# A minibinder against DNA polymerase III subunit theta

The binder covers a largely helical surface of the gammaproteobacterial DNA polymerase III subunit theta, where aliphatic and aromatic side chains lie among lysines and arginines. The 93-residue minibinder meets it with four helices and a loop.

Target: MNIANLTQEEKDKINVDLAASGVAYKERLNMPVVASEVERQQPAHLREYFNERLVFYRDRSEKLPDGKSVQYLKKEKYINCDKL

Starting binder: SLKDKVKKAFKSTKAFYEKKGLSEFNPPGGAMGAVAGLNIPPEIKAEYALEFVEEEEAKFNKYVEKNPDIIKEAEFMKEEYEFAKEILEEILS

Modelled complex:
């Protein structure tokens, strides 16, 4: 948990985890994202790690509502409840 | 500042979601994607993303307290905040 002493490899893995989790989230919400394009932006030696993390985050993301879910659209219908 | 860059990225993500007709709350799981492309130290990205998610969760909880008739709609937002916090805490662990 001590981030003050991270190695460069540890820092690079944080970037990969942020990117992979972001992809999984956008995919669930039907936002524009191309996983293979994000993979290519990762350091070459971490692309296997990226793909492993993407599988992990996709699996965890499936516990949440799909982006077409009425729950998300209903929020707009209730917008006058109190201008969130 | 680095914090300002992160805040600006979250603001842009929120505006994008509002244009798409999605949630009016900042999408807490979008925090990871919002900061991923910023040219700042990765550990700082993760820390500020977590701080942002926690701040948005506090605003949301306060809104629900003032508007109890939306509790059923609020239930899925609790899961969204938990999802984002779990991921960011794990990344930082």
């Amino acid at each position: 948990m001590n981030i003050a002493n991270l190695t460069q490899e540890e820092k690079d893995k944080i970037n990969v985890d942020l990117a992979a989790s972001g992809v999984a989230y956008k995919e669930r919400l039907n936002m524009p994202v191309v996983a293979s394009e994000v993979e290519r932006q990762q350091p070459a030696h971490l692309r296997e790690y990226f793909n492993e993390r993407l599988v992990f985050y996709r699996d965890r993301s499936e516990k949440l509502p799909d982006g077409k879910s009425v729950q998300y659209l209903k929020k707009e219908k209730y917008i006058n409840c109190d201008k969130l | 500042s680095l914090k300002d860059k992160v805040k600006k990225a979250f603001k842009s993500t929120k505006a994008f979601y509002e244009k798409k007709g999605l949630s009016e709350f900042n999408p807490p799981g979008g925090a990871m994607g919002a900061v991923a492309g910023l040219n700042i130290p990765p550990e700082i990205k993760a820390e500020y993303a977590l701080e942002f998610v926690e701040e948005e969760e506090a605003k949301f909880n306060k809104y629900v307290e003032k508007n109890p008739d939306i509790i059923k709609e609020a239930e899925f937002m609790k899961e969204e905040y938990e999802f984002a916090k779990e991921i960011l805490e794990e990344i930082l662990s």

All structures and outcomes here are computed predictions, not measurements. Each mutant is made from, and compared with, the incumbent, the best design so far.

## The helices and their margins

The first mutant, Y63A, trims a tyrosine in binder helix 3 that has no lasting target contact. This mutation is expected to leave the complex about as strong as before. Alanine makes no contact either, suggesting that the ring adds little to the interface. The starting design remains the incumbent.

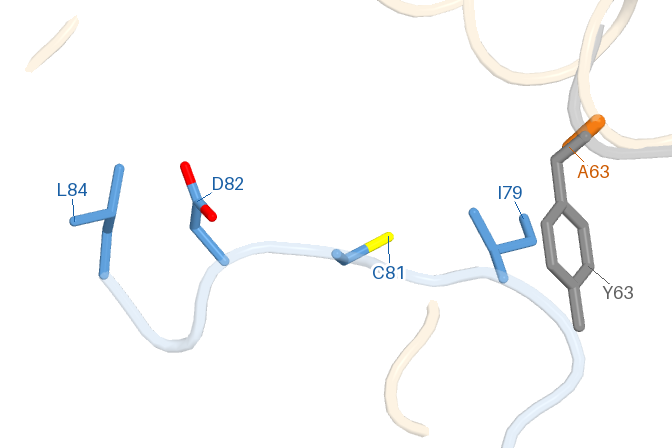
Y63A near target Ile79, Cys81, Asp82 and Leu84, with the old side chain gray, the new one orange and target residues blue. These views use one predicted model apiece and draw its polar contacts as dashes; only those that persist from model to model count as bonds in the text.

G29Y and G30L replace two helix 2 glycines that graze target Tyr25. When introduced together, they impair predicted binding, and both are dropped. Binder Tyr29 reaches target Tyr25 and Leu64, but Leu30 finds no partner, and binder Glu86 loses its salt bridge to target Arg60. The added bulk may disturb the seating of helix 4.

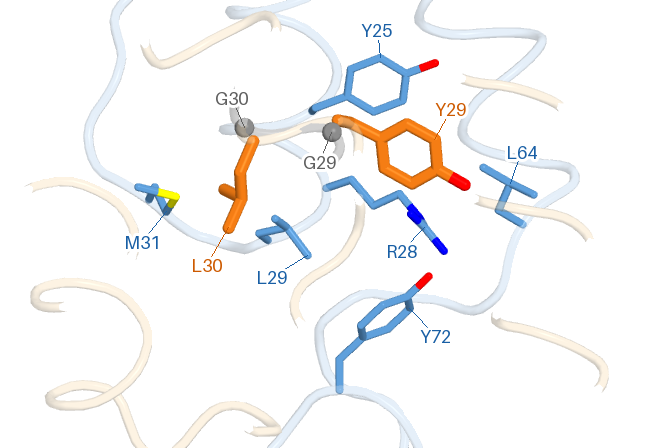
G29Y and G30L with target Tyr25, Arg28, Leu29, Met31, Leu64 and Tyr72.

M77N alters a helix 4 methionine with no steady hold on the target. The computed outcome is a wash, so methionine stays. The polar asparagine is equally unengaged, which probably explains the tolerance.

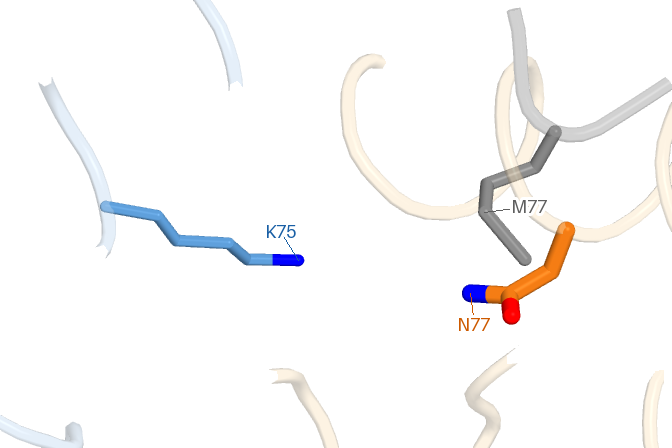
M77N near target Lys75.

## Helix 4 and the surface around target Arg60

I70V shortens a loop residue that lacks stable contacts, while F83Y adds a hydroxyl to a helix 4 ring lying against target Arg60, Ser61 and Leu64. According to the model, the pair likely enhances binding, and this mutant becomes the incumbent. Binder Val70 brushes target Tyr78, and Tyr83 keeps the same neighbours. A hydroxyl could suit their partly polar character, but this mutant cannot apportion the credit.

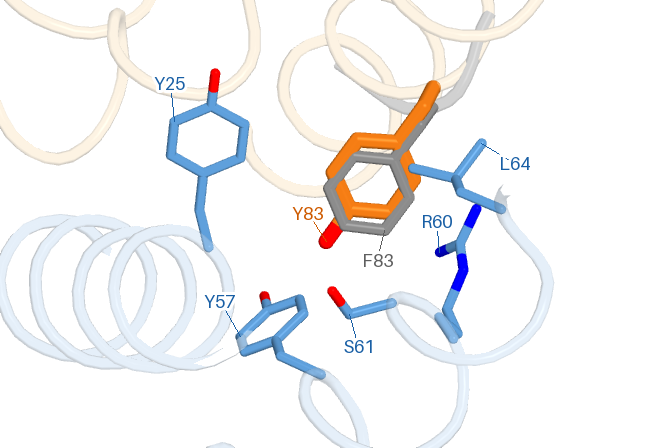
F83Y with target Tyr25, Tyr57, Arg60, Ser61 and Leu64.

N67Y changes a loop residue without a regular partner, and I87L changes a helix 4 residue resting on target Tyr57 and Arg60. With both in place, predicted binding falls, and neither is kept. Binder Tyr67 gains nothing, while Leu87 retains Tyr57 but loses Arg60. Leucine's different branching may fit less well, though either mutation could be responsible.

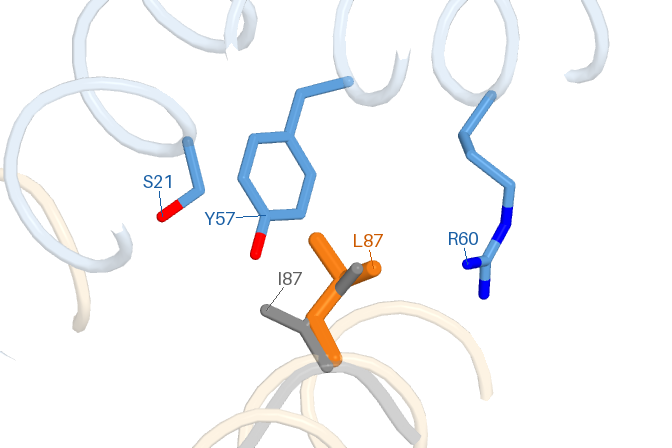
I87L with target Ser21, Tyr57 and Arg60.

E73D shortens a helix 4 glutamate that leans on target Tyr78. The complex is expected to be about as strong as the incumbent's, so glutamate stays. Aspartate keeps the charge and meets target Lys75 instead, apparently an even exchange.

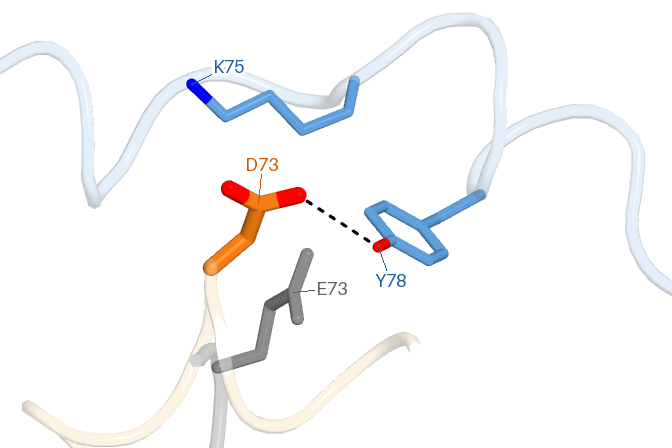
E73D with target Lys75 and Tyr78.

I87M, on its own, replaces the isoleucine that meets target Tyr57 and Arg60. It impairs binding in the model and is discarded. Methionine touches both residues, so the contacts alone do not explain the loss. Together with the leucine mutant, it suggests a preference for isoleucine's compact, beta-branched shape.

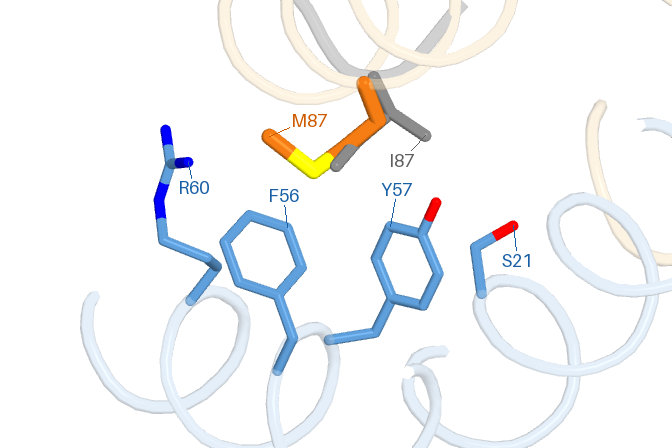
I87M with target Ser21, Phe56, Tyr57 and Arg60.

## Helix 1 and the following loop

Y17H exchanges a helix 1 tyrosine that now only skims target Tyr25 and Met31. Against the incumbent, the predicted result is a draw, and tyrosine remains. Histidine hydrogen-bonds to target Tyr25 and meets Leu29. The new bond may simply repay the cost of taking polar groups out of water.

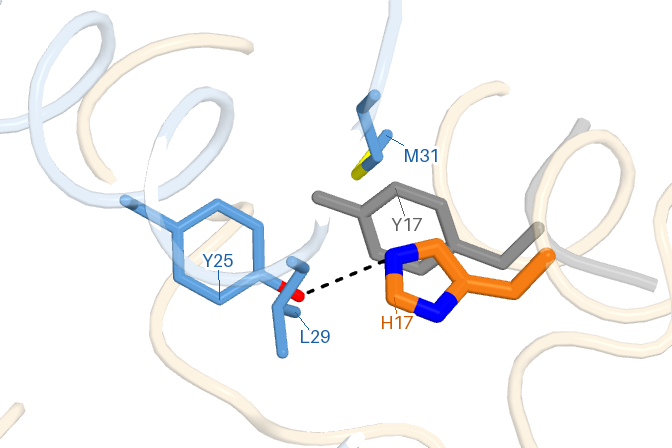
Y17H with target Tyr25, Leu29 and Met31.

F25M replaces a binder loop phenylalanine with no persistent target contact. From what the model says, it likely has little effect on binding, and it is not adopted. Methionine also stays unengaged, so the ring seems dispensable.

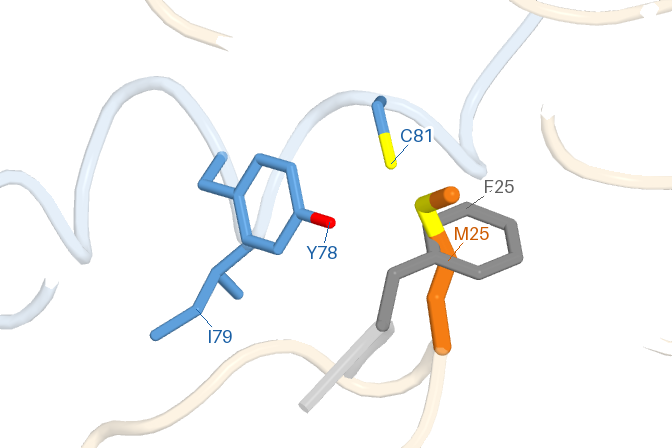
F25M near target Tyr78, Ile79 and Cys81.

P27L changes a loop proline in glancing contact with target Tyr25. With it in place, predicted binding rises, making this mutant the incumbent. Leucine settles against target Tyr25 and Tyr72, the pose shifts, and binder Ala46 meets target Leu18. The longer nonpolar side chain probably covers aromatic surface that proline could not reach.

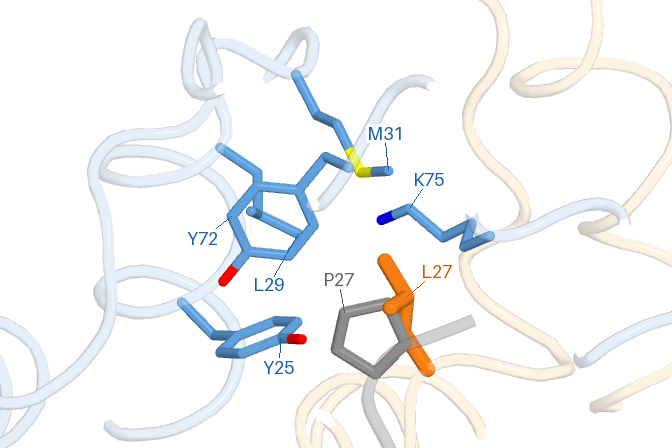
P27L with target Tyr25, Leu29, Met31, Tyr72 and Lys75.

## Contacts around the target's amino-terminal region

G21M enlarges a loop glycine without a stable partner, and S93F replaces the binder's terminal serine, whose backbone hydrogen-bonds to that of target Met1. The pair is expected to weaken the complex and is set aside. Binder Met21 only skirts target Tyr72, Leu73 and Lys74, and Phe93 brushes Met1 without the hydrogen bond. In the shifted pose, binder Ala36 and Ala46 leave target Ala19 and Leu18, respectively. Firm contacts seem to have been traded for loose ones.

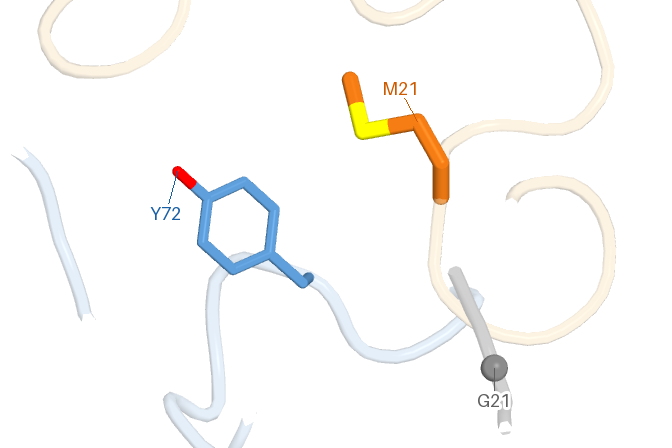
G21M near target Tyr72, with the old binder laid onto the new pose.

G29K changes a helix 2 glycine at the edge of target Tyr25, and P42N removes a helix 3 proline nestled against target Lys11, Ile14 and Asn15. Introduced together, they severely impair predicted binding and are rejected. The model finds no reliable arrangement, so new contacts cannot be read. Lysine may crowd the interface, or asparagine may lack proline's rigidity and nonpolar surface.

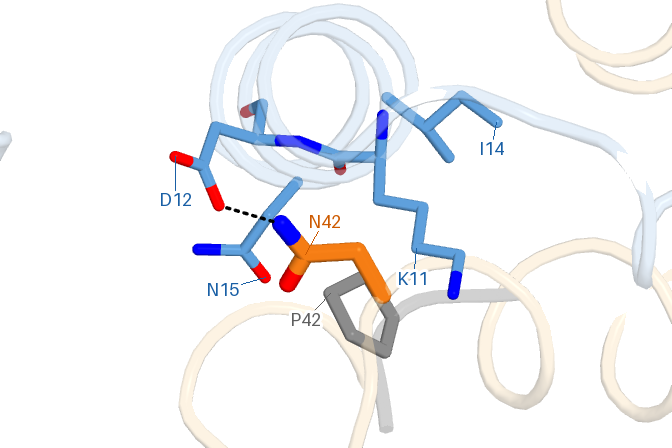
P42N with target Lys11, Asp12, Ile14 and Asn15.

## Helix 4 and the target's tyrosines

S23N alters a loop serine with no consistent contact, while Y83L removes the ring beside target Arg60, Ser61 and Leu64. The computed outcome is a loss, and the incumbent stands. Binder Asn23 grazes target Glu76, and Leu83 exchanges Ser61 for target Tyr25. The pose moves, and binder Ile91 leaves target Leu18. Leucine may be a poor substitute for a flat ring, although S23N could contribute.

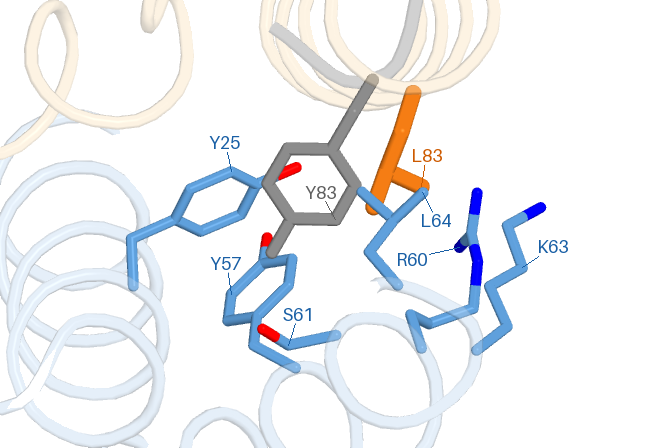
Y83L with target Tyr25, Tyr57, Arg60, Ser61, Lys63 and Leu64.

M77E charges an unengaged helix 4 position, and E80I replaces a glutamate hydrogen-bonded to target Tyr25 and Tyr72. The model indicates that the pair likely diminishes binding, so neither is retained. In an altered pose, binder Glu77 lightly touches target Leu73 and Ile79. Binder Ile80 rests on Tyr25 but cannot accept hydrogen bonds from tyrosine hydroxyls, a plausible cause of the loss.

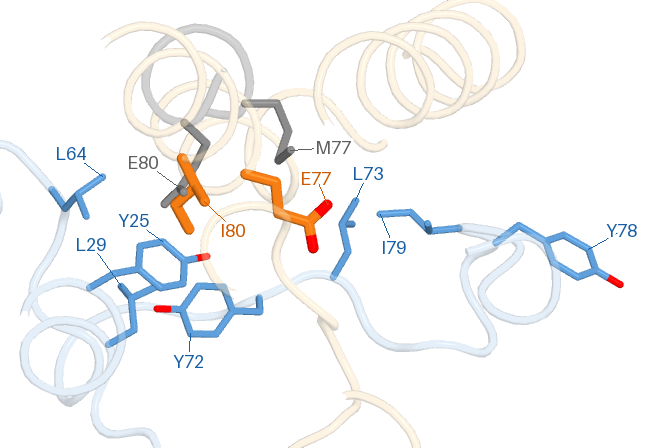
E80I and M77E with target Tyr25, Leu29, Leu64, Tyr72, Leu73, Tyr78 and Ile79.

Y83F removes just the hydroxyl from the ring facing target Arg60, Ser61 and Leu64. With phenylalanine restored, predicted binding falls, so tyrosine stays. The pose shifts, but the ring keeps its partners. This isolates a benefit of the hydroxyl and suggests that F83Y contributed to the earlier gain, although no specific hydrogen bond accounts for it.

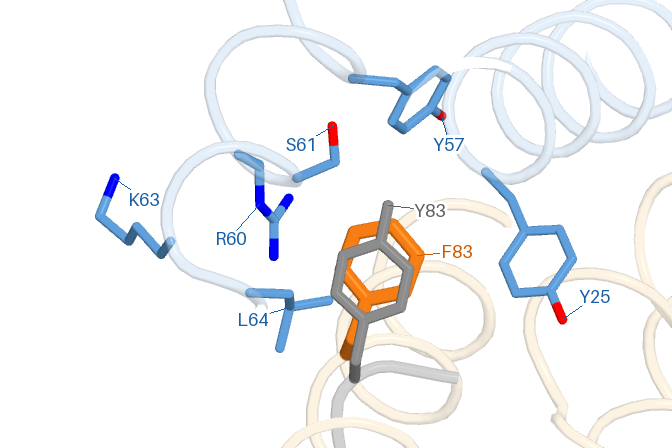
Y83F with target Tyr25, Tyr57, Arg60, Ser61, Lys63 and Leu64.

I44K charges a helix 3 position lacking steady contact, and E73Q neutralizes the glutamate that meets target Tyr78 through packing and a backbone hydrogen bond. The pair is expected to strengthen the complex and becomes the incumbent. Binder Lys44 has no lasting partner, and Gln73 moves to target Lys75. As the pose shifts, binder Tyr17 and Lys20 engage target Leu29 and Met31, respectively, and binder Ser23 forms a backbone hydrogen bond with target Tyr72. This reseating may outweigh contacts lost by helices 2 and 3, but neither mutation can be credited alone.

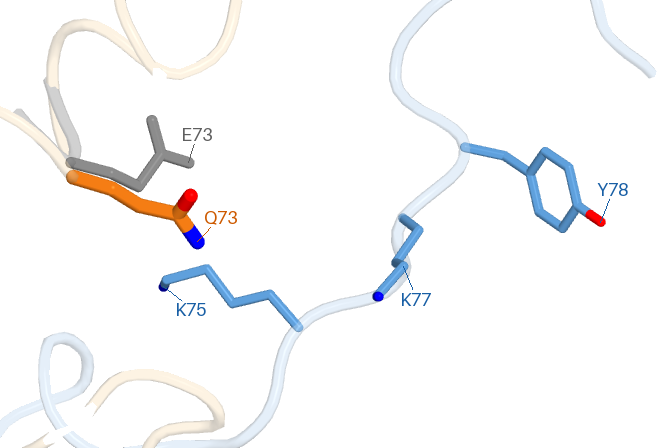
E73Q with target Lys75, Lys77 and Tyr78.

## What the target favors

The best design carries P27L, I44K, I70V, E73Q and F83Y. It is predicted to bind far better than the starting design, with a confidently modelled interface.

Final binder: SLKDKVKKAFKSTKAFYEKKGLSEFNLPGGAMGAVAGLNIPPEKKAEYALEFVEEEEAKFNKYVEKNPDVIKQAEFMKEEYEYAKEILEEILS

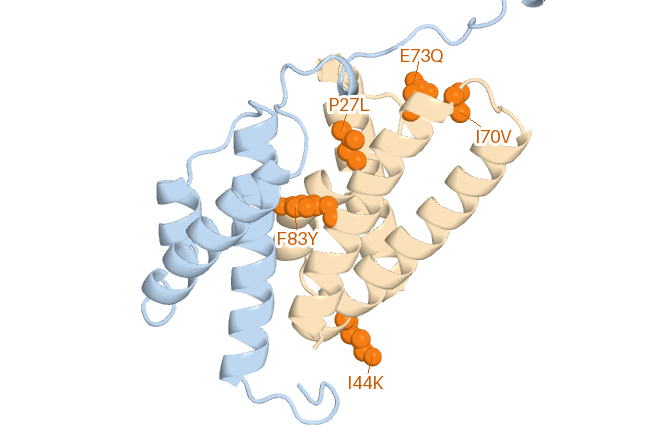
The final complex, with the target pale blue, the binder pale orange and side chains that differ from the start as orange spheres.

The predictions favor a closely fitted helix 4: tyrosine at binder position 83 against target Arg60, Ser61 and Leu64, isoleucine at 87 against target Tyr57, and probably a hydrogen-bond acceptor at 80 for target Tyr25 and Tyr72. In the binder's loop, they favor nonpolar leucine at 27, beside target Tyr72.

Other contacts persist without having been tested singly. Binder Met32, Ala36 and Ile91 cover target Leu18, binder Pro42 and Lys45 meet target Asn15, and binder Glu90 pairs with target Arg53 and Arg60. Binder positions 17, 25, 63 and 77 tolerate the single substitutions tried, without predicted gain.

The predictions argue against phenylalanine at binder position 83 and methionine at 87. Less certainly, because these mutations came in pairs, they discourage leucine at either position, bulk at glycines 21, 29 and 30, and replacing Pro42, Glu80 or Ser93.